Antibody Fv variants against a polyhydroxyalkanoic acid system protein

The binder covered a patch of strands, loops and neighbouring helices on the polyhydroxyalkanoic acid system protein from Silvanigrellales. This surface included an N-terminal strand with hydrophobic and acidic side chains, a polar turn between two other strands, and the C-terminal tail.

Target sequence: MTMSYVIEEDINSVKSRLSNLIAQEIKKDYVKTSWNKNELIIKIEKMGTSEISIELKDDNGTVNICEVRRKIAMMHKPFASEVEKMVDDILGNKLGAQRA

Starting antibody Fv: VH: EVQLVESGGGLVKPGGSLRLSCAASGFIFEFFGMHWVRQTPEKRLEWVATIYGISGTTYFPDSVKGRFTISRDNAKNSLYLQMNSLRAEDTAVYYCARKDVVNNGRPAFLLAVWGQGTTVTVSS VL: DIVMTQTPLSLSVTPGQPASISCKSSQRLLYSDGDNKLNWYLQKPGQSPQLLIYYASNRLSGVPDRFSGSGSGTDFTLKISRVEAEDVGVYYCMQELTVSLTFGGGTKVEIK

Co-folded model of the target and the binder:
């Protein structure tokens, strides 16, 4: 699944709210998240490693939130699908971004 | 269906004040930034204010900065424009507006949802 | 502020004939993502503005294909290949390159 969302909000506010929402909503031992500047990196570490990267870009008052990288181990497909659904729900229903 | 309905327009003397309201329905109001755009009697369109939904950050052009205040009550699905120190050049139809996602092969988030407008006349 | 200049100020068009509206900006509207942040609106009599074309050339769903937009940088054009009675109103260009949105002065299109 490829995520693409937009929201009218300051980018630092988006990062802060998204970080808090992920910490509150995704409570799986095998899921770890980190930031590299405006790139959110979601790792699935369970007998191998998979990664989903989401980039936030400020477009003059609109933040674009896009999946930019996906590397999913074959055995991780069910876990990755569940994590992606949770992130999609967070973006659309909790953060309030609009799917583009 | 998405609706935006402005109210509170009227006749006011120069130097006076007026508060406009915009009632929103059909969408999760707090998730959207909101905008005021006015149309002068000469039919020119002018952006006059923006407020973000969650952060509440505001923006104004220099022509109204310091005189106009934009606010919102997310619990009441309502947007407000407080206009102070009004001048004849503020005479206009005032629209509230919201961005919408459009994607006809190229996705964008554009000012595409507009109310019907409310008329403000500043005259002696 | 980015100044948007529309010409002509008005057009009186025989039904079925083409119309062309020019919009020039004081700054280039090409953003780093490759899009020209120039949109076209129509305000029909008694209505609020409605978006027709975005990013210079993209028609919204439901907008007839007789409407086309072109141009880049600072020079943009809206064309109506065959004007119909329902096309009357005032046309505006608008830039969304910056948070400080600015509109062209408008072009009134009417049927003669």
């Amino acid at each position: 699944m490829t995520m693409s969302y937009v929201i009218e909000e300051d980018i630092n506010s988006v990062k802060s709210r998204l970080s808090n929402l992920i910490a509150q909503e995704i409570k799986k031992d095998y899921v770890k998240t980190s930031w590299n500047k405006n790139e959110l990196i979601i790792k699935i570490e369970k007998m191998g490693t998979s990664e989903i990267s989401i980039e936030l870009k400020d477009d003059n008052g609109t933040v674009n939130i896009c999946e930019v990288r996906r590397k999913i181990a074959m055995m991780h497909k069910p876990f990755a699908s569940e994590v992606e659904k949770m992130v999609d729900d967070i973006l659309g229903n909790k953060l309030g971004a609009q799917r583009a | 269906e998405v609706q935006l309905v402005e109210s509170g327009g009227g006749l006011v003397k120069p130097g006076g004040s007026l508060r406009l309201s915009c009632a929103a329905s059909g969408f999760i109001f707090e998730f959207f930034g909101m905008h005021w755009v006015r149309q002068t009697p000469e039919k020119r369109l002018e952006w006059v204010a923006t407020i973000y939904g969650i952060s509440g950050t505001t923006y104004f052009p220099d022509s109204v900065k310091g005189r106009f205040t934009i606010s919102r009550d997310n619990a009441k699905n309502s947007l407000y424009l407080q206009m102070n120190s009004l001048r004849a050049e503020d005479t206009a139809v005032y629209y509230c507006a919201r961005k919408d996602v459009v994607n006809n092969g190229r996705p964008a988030f554009l000012l595409a949802v507009w109310g019907q407008g409310t008329t403000v006349t500043v005259s002696s | 502020d980015i100044v948007m200049t529309q010409t002509p100020l008005s057009l009186s068009v025989t039904p079925g004939q083409p119309a062309s509206i020019s919009c020039k900006s004081s700054q280039r509207l090409l953003y780093s993502d490759g899009d020209n942040k120039l949109n076209w609106y129509l305000q029909k009599p008694g209505q609020s503005p409605q978006l027709l074309i975005y990013y210079a050339s993209n028609r919204l769903s439901g907008v007839p294909d007789r409407f086309s937009g072109s141009g880049s940088g600072t020079d943009f054009t809206l064309k109506i290949s065959r004007v119909e009675a329902e096309d009357v109103g005032v046309y505006y260009c608008m830039q969304e390159l910056t948070v400080s949105l600015t509109f062209g002065g408008g072009t009134k299109v009417e049927i003669k």

Nothing was measured, and every structure and binding outcome here was computed. Residues were numbered sequentially along each chain, without an antibody numbering scheme.

At the start, target Glu8 made a hydrogen bond with heavy-chain His35 and a salt bridge with heavy-chain Lys99, while target Asp59 paired with light-chain Lys37. Each design was built on the best so far, called the working design.

The heavy-chain Gly33→Asn variant was predicted to bind far less avidly than the working design. This CDR-H1 glycine had only grazed target Glu8, and with asparagine the model found no reliable binding arrangement. The added side chain may have crowded the glutamate.

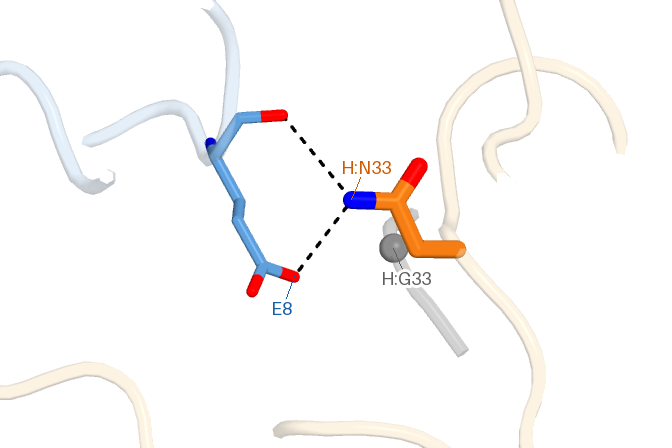
Heavy-chain Gly33→Asn beside target Glu8, with the old residue gray, the new one orange and the target blue. The close-ups each come from a single predicted structure, whose polar contacts are dashed; some don't hold up in repeat predictions, and the text doesn't count them.

Per the model, heavy-chain Gly33→Leu + light-chain Leu97→Phe probably lowered affinity sharply. The glycine had sat beside target Glu8, and the backbone of light-chain Leu97 in CDR-L3 had hydrogen-bonded to target Asn60. No dependable complex emerged. Crowding was again plausible, but either change could have been responsible.

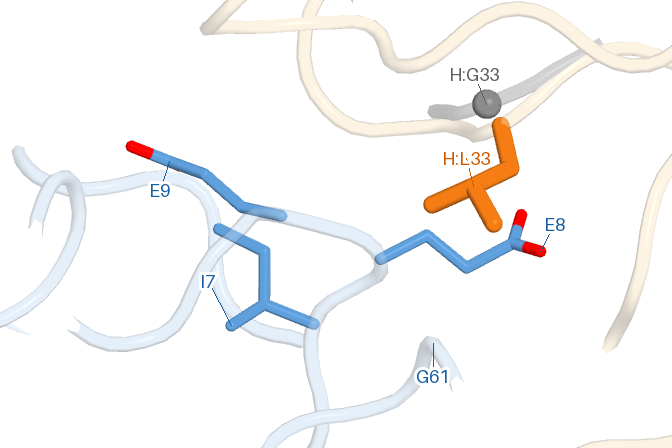
Heavy-chain Gly33→Leu laid onto the earlier pose, near target Ile7, Glu8, Glu9 and Gly61.

I rated heavy-chain Gly53→Ser + heavy-chain Phe109→Leu a predicted winner for binding, and it became the working design. In CDR-H3, leucine kept the ring's packing against target Val6, Ile7 and Glu8, and traded target Gln98 for Thr62. In CDR-H2, the new serine brushed target Glu9 where glycine had brushed Glu8, and nearby heavy-chain Ser55 gained backbone and side-chain hydrogen bonds to Glu9. Heavy-chain Tyr52 lost its contacts with target Gly61, and heavy-chain Lys99 its bond to target Thr62. A closer fit along the N-terminal strand may have outweighed those losses, though neither change was tested alone.

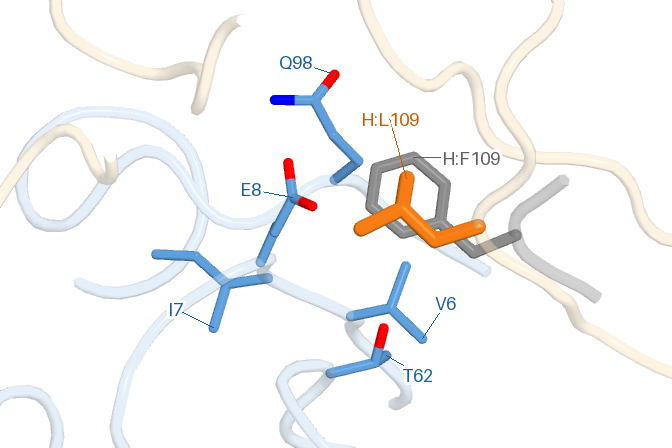
Heavy-chain Phe109→Leu among target Val6, Ile7, Glu8, Thr62 and Gln98.

The heavy-chain Tyr52→Arg + heavy-chain Ser55→Thr variant was a far worse predicted binder than the working design. The tyrosine had lain against target Glu8 and Glu9, and the serine had bonded to Glu9. The variant could not be placed with confidence, so a positive charge near those glutamates was evidently not enough in this pairing.

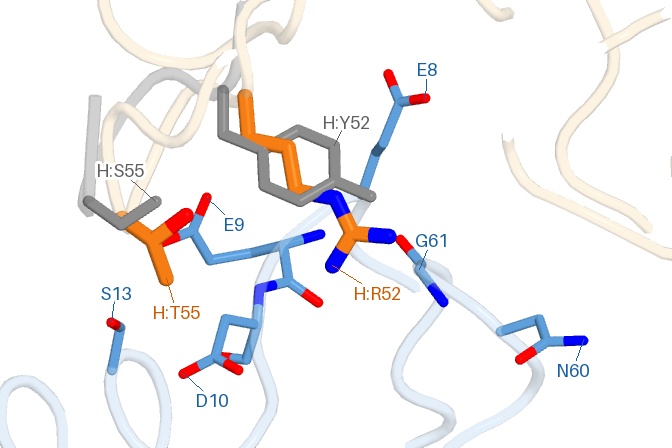
Heavy-chain Tyr52→Arg + Ser55→Thr laid onto the earlier pose, near target Glu8, Glu9, Asp10 and Ser13.

When heavy-chain Ile54→Val was modelled, the complex was strongly destabilized. The CDR-H2 isoleucine had rested against target Glu9 and Arg17, and the variant had no settled pose. Valine, one carbon smaller, may have been too short to span that strand and helix.

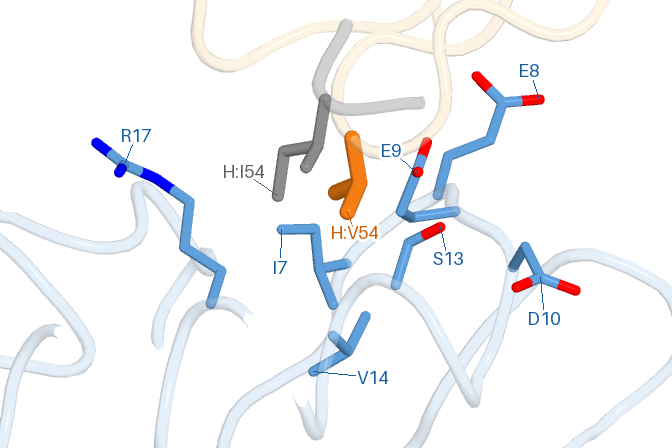
Heavy-chain Ile54→Val laid onto the earlier pose, near target Glu9, Ser13 and Arg17.

The light-chain Tyr55→Thr variant was expected to bind much less avidly than the working design. This CDR-L2 tyrosine had made only glancing contact with target Asp59, yet its replacement left no trustworthy pose. So faint a contact did not explain the loss.

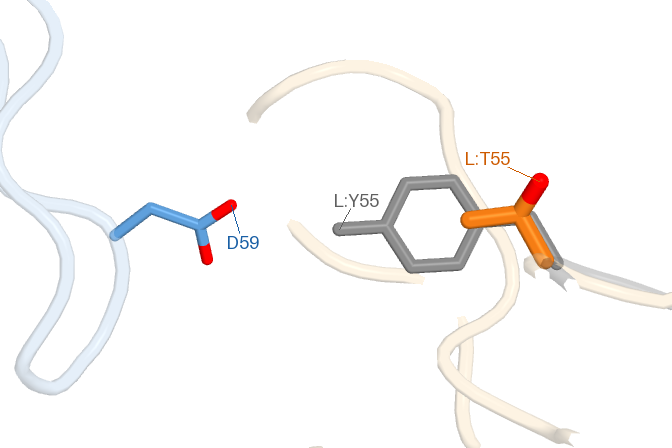
Light-chain Tyr55→Thr laid onto the earlier pose, near target Asp59.

According to the model, heavy-chain Phe31→Val probably left affinity about the same, and it was not kept. The CDR-H1 ring had covered target Asn93 and Gly96. Valine held only Gly96, while heavy-chain Ile54 picked up target Ser13. An aromatic ring seemed dispensable here.

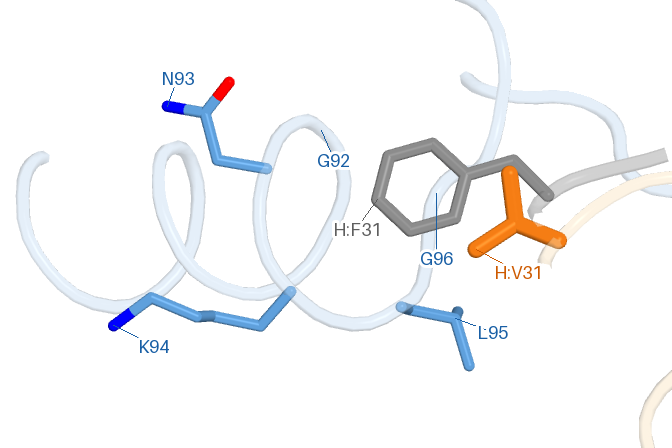
Heavy-chain Phe31→Val beside target Gly92 through Gly96.

I judged heavy-chain Phe31→Leu a loser for predicted binding, by a wide margin. Like valine, leucine kept target Gly96 and lost Asn93, so the contacts did not account for the difference between them. Their different branching may have mattered.

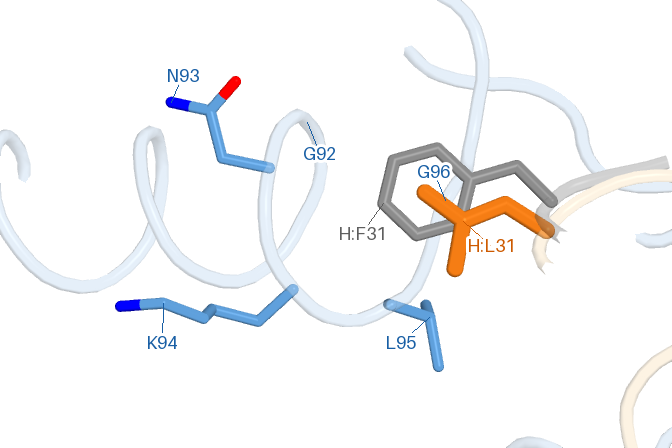
Heavy-chain Phe31→Leu beside target Gly92 through Gly96.

The light-chain Tyr31→Phe variant was computed to be a much poorer binder than the working design. This CDR-L1 tyrosine had leaned on target Asp59 and hydrogen-bonded to the backbone of target Asp58. Removing just its hydroxyl left the pose uncertain, which suggested that a polar link to the turn mattered.

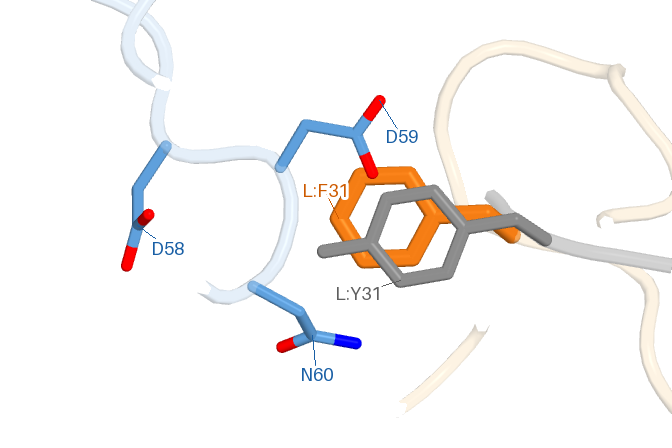
Light-chain Tyr31→Phe beside target Asp58, Asp59 and Asn60.

Modelling heavy-chain Phe31→Leu + light-chain Tyr31→Phe gave a severely destabilized complex. The original rings had contacted target Asn93 and Gly96, and target Asp58 and Asp59, respectively. Each change had done badly alone, and together they yielded no credible arrangement.

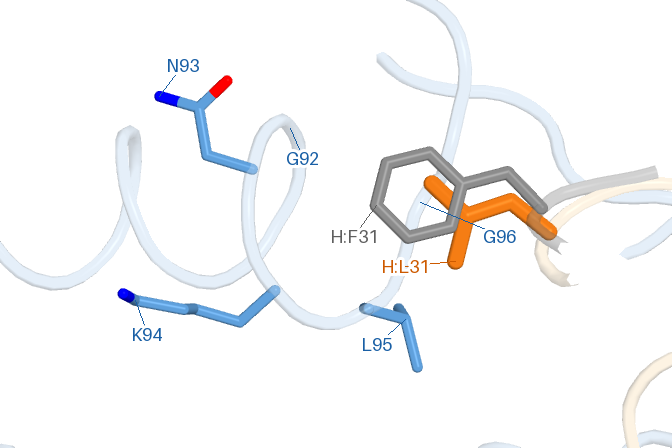
Heavy-chain Phe31→Leu laid onto the earlier pose, near target Gly92 through Gly96.

The light-chain Tyr31→Leu variant was predicted to hold the target far less avidly than the working design. Leucine offered neither a ring for target Asp59 nor a hydroxyl for the Asp58 backbone, and its placement was unresolved. Hydrophobic bulk alone appeared insufficient here.

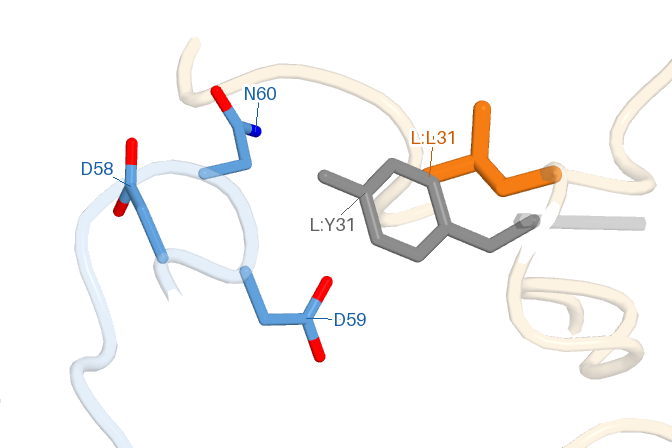
Light-chain Tyr31→Leu beside target Asp58, Asp59 and Asn60.

Per the model, heavy-chain Phe32→Leu + heavy-chain Ser55→Ile probably cut affinity steeply. The CDR-H1 phenylalanine had packed against target Gln98, and the serine had bonded to target Glu9. No reliable pose remained. Isoleucine cannot supply the serine's side-chain hydrogen bond, but the lost ring could also have contributed.

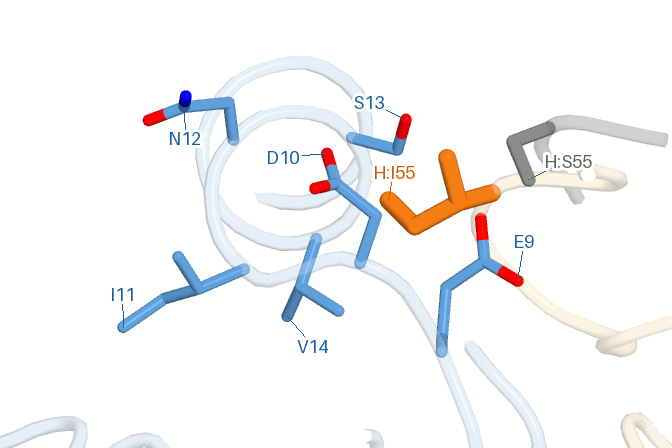
Heavy-chain Ser55→Ile laid onto the earlier pose, near target Glu9 through Val14.

I called light-chain Tyr31→Asn a winner for predicted binding, and it joined the working design. Asparagine hydrogen-bonded directly to target Asp59, replacing the tyrosine's packing there and its bond to the Asp58 backbone. Light-chain Asp33 no longer sat close to the like charge of target Asp59 and formed a salt bridge with target Lys57, while light-chain Val99 gained packing against target Asn60. The shorter polar side chain probably let the loop match the turn's charges better.

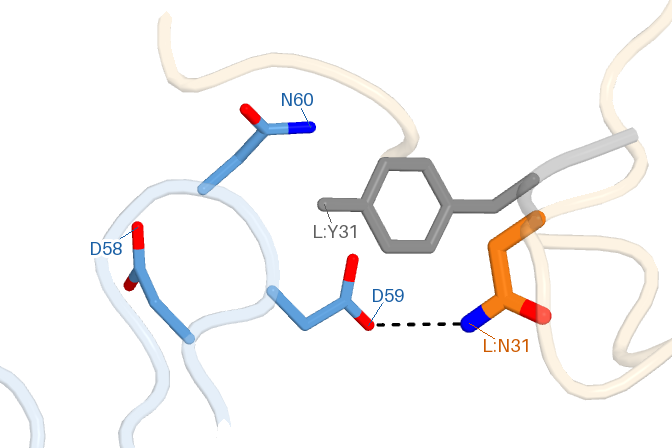
Light-chain Tyr31→Asn beside target Asp58, Asp59 and Asn60.

The heavy-chain Ala108→Ile variant was a better predicted binder than the working design and was carried forward. Alanine had made no lasting contact, and isoleucine only skimmed target Val6. Elsewhere in CDR-H3, heavy-chain Pro107 gained target Ser4 and Tyr5, and heavy-chain Asn103 reached target Ala100. Heavy-chain Val101 and Leu109 let go of target Val6 and Thr62, respectively. The benefit seemed indirect, perhaps from the branched side chain reshaping the loop.

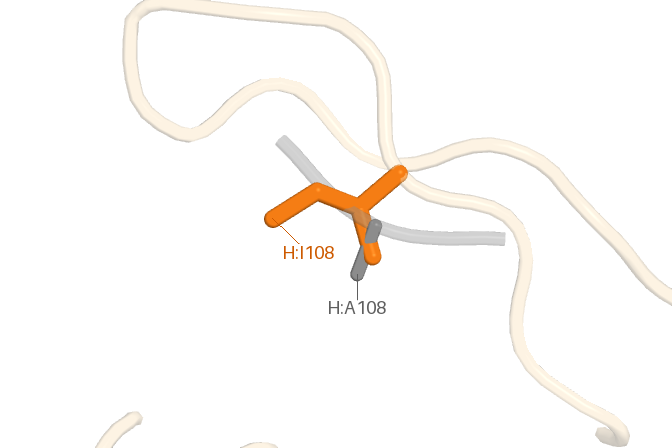
Heavy-chain Ala108→Ile, with no target residue close enough to be drawn.

When heavy-chain Tyr52→Gly + light-chain Asp33→Asn was modelled, the complex was greatly destabilized. Glycine scarcely reached target Glu8 and Glu9, which the ring had covered, and the light-chain salt bridge to target Lys57 became a hydrogen bond. New bonds from heavy-chain Ser53 to the target Glu8 backbone apparently could not compensate. The cost of the ring could not be separated from that of the charge.

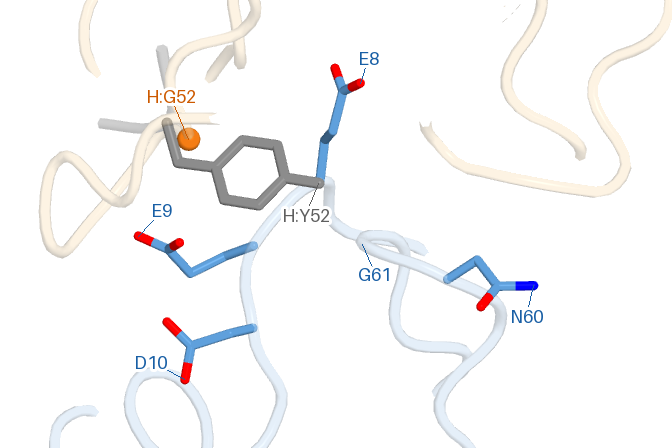
Heavy-chain Tyr52→Gly near target Glu8, Glu9, Asp10, Asn60 and Gly61.

The heavy-chain Phe32→Gln + heavy-chain Tyr52→Asn variant was expected to bind less avidly than the working design. Glutamine kept only a trace of the contact with target Gln98, and asparagine retained packing against target Glu9 but not Glu8. Although heavy-chain Phe31 gained target Lys94, the polar replacements probably covered too little surface.

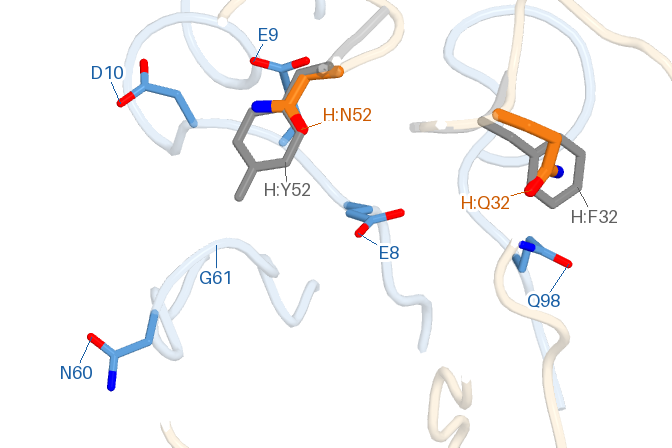
Heavy-chain Phe32→Gln + Tyr52→Asn near target Glu8, Glu9 and Gln98.

By the model's account, heavy-chain Tyr52→Phe + heavy-chain Ser55→Thr probably lowered affinity. Phenylalanine preserved the packing against target Glu8 and Glu9 and added Gly61. Threonine bonded to target Ser13 instead of Glu9, although the heavy-chain Ser53 backbone picked up Glu9. Losing the original serine's bonds was a plausible cause, but the changes were not tested separately.

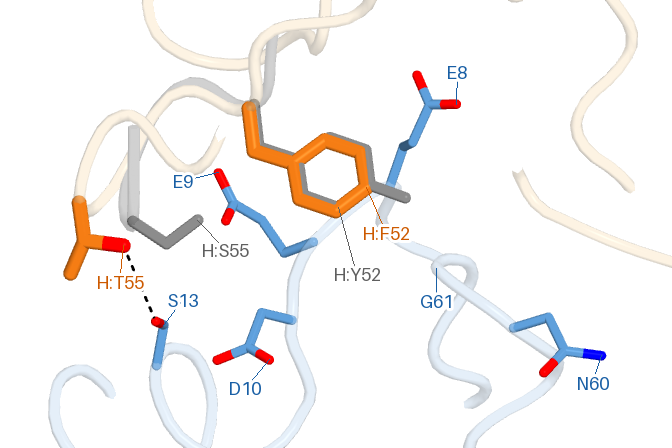
Heavy-chain Tyr52→Phe + Ser55→Thr near target Glu8, Glu9, Ser13 and Gly61.

I rated heavy-chain Gly33→Ala neutral for predicted binding, and the working design kept glycine. The methyl group turned a faint touch on target Glu8 into packing, and heavy-chain Tyr52 regained its bond to the target Gly61 backbone, with no net benefit. There seemed to be room for alanine, though not for asparagine.

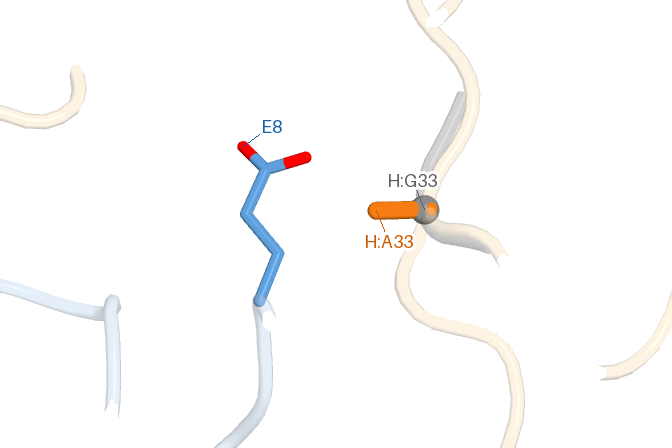
Heavy-chain Gly33→Ala beside target Glu8.

The best design overall carried heavy-chain Gly53→Ser + heavy-chain Ala108→Ile + heavy-chain Phe109→Leu + light-chain Tyr31→Asn. It was predicted to bind far better than the start, with a confidently modelled interface.

Final sequence: VH: EVQLVESGGGLVKPGGSLRLSCAASGFIFEFFGMHWVRQTPEKRLEWVATIYSISGTTYFPDSVKGRFTISRDNAKNSLYLQMNSLRAEDTAVYYCARKDVVNNGRPILLLAVWGQGTTVTVSS VL: DIVMTQTPLSLSVTPGQPASISCKSSQRLLNSDGDNKLNWYLQKPGQSPQLLIYYASNRLSGVPDRFSGSGSGTDFTLKISRVEAEDVGVYYCMQELTVSLTFGGGTKVEIK

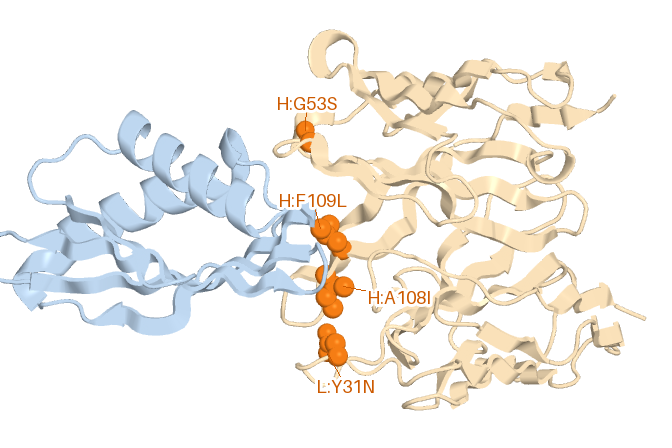
The whole final complex, with the target pale blue, the binder pale orange and the changed side chains as orange spheres.

The predictions favored a binder that gripped both the target's N-terminal strand and its polar turn. On the strand, heavy-chain His35 and Lys99 gave target Glu8 a hydrogen bond and a countercharge. An aromatic ring at heavy-chain position 52, isoleucine at 54 and serine at 55 held target Glu9. Heavy-chain Pro107 and Leu109 covered the stretch around target Val6, with the leucine favored jointly with heavy-chain Ser53, and heavy-chain Ile108 apparently helping indirectly. Heavy-chain Phe32 covered target Gln98 in the tail. At the turn, the predictions favored a hydrogen-bond donor at light-chain position 31, preferably asparagine, with light-chain Asp33 and Lys37 opposite target Lys57 and Asp59.

They disfavored asparagine at heavy-chain position 33, where only glycine and alanine fared well, along with leucine at heavy-chain 31, valine at heavy-chain 54, threonine at light-chain 55 and purely hydrophobic side chains at light-chain 31. Every design replacing heavy-chain Phe32, Tyr52 or Ser55 also lost predicted affinity, although that evidence came entirely from paired changes.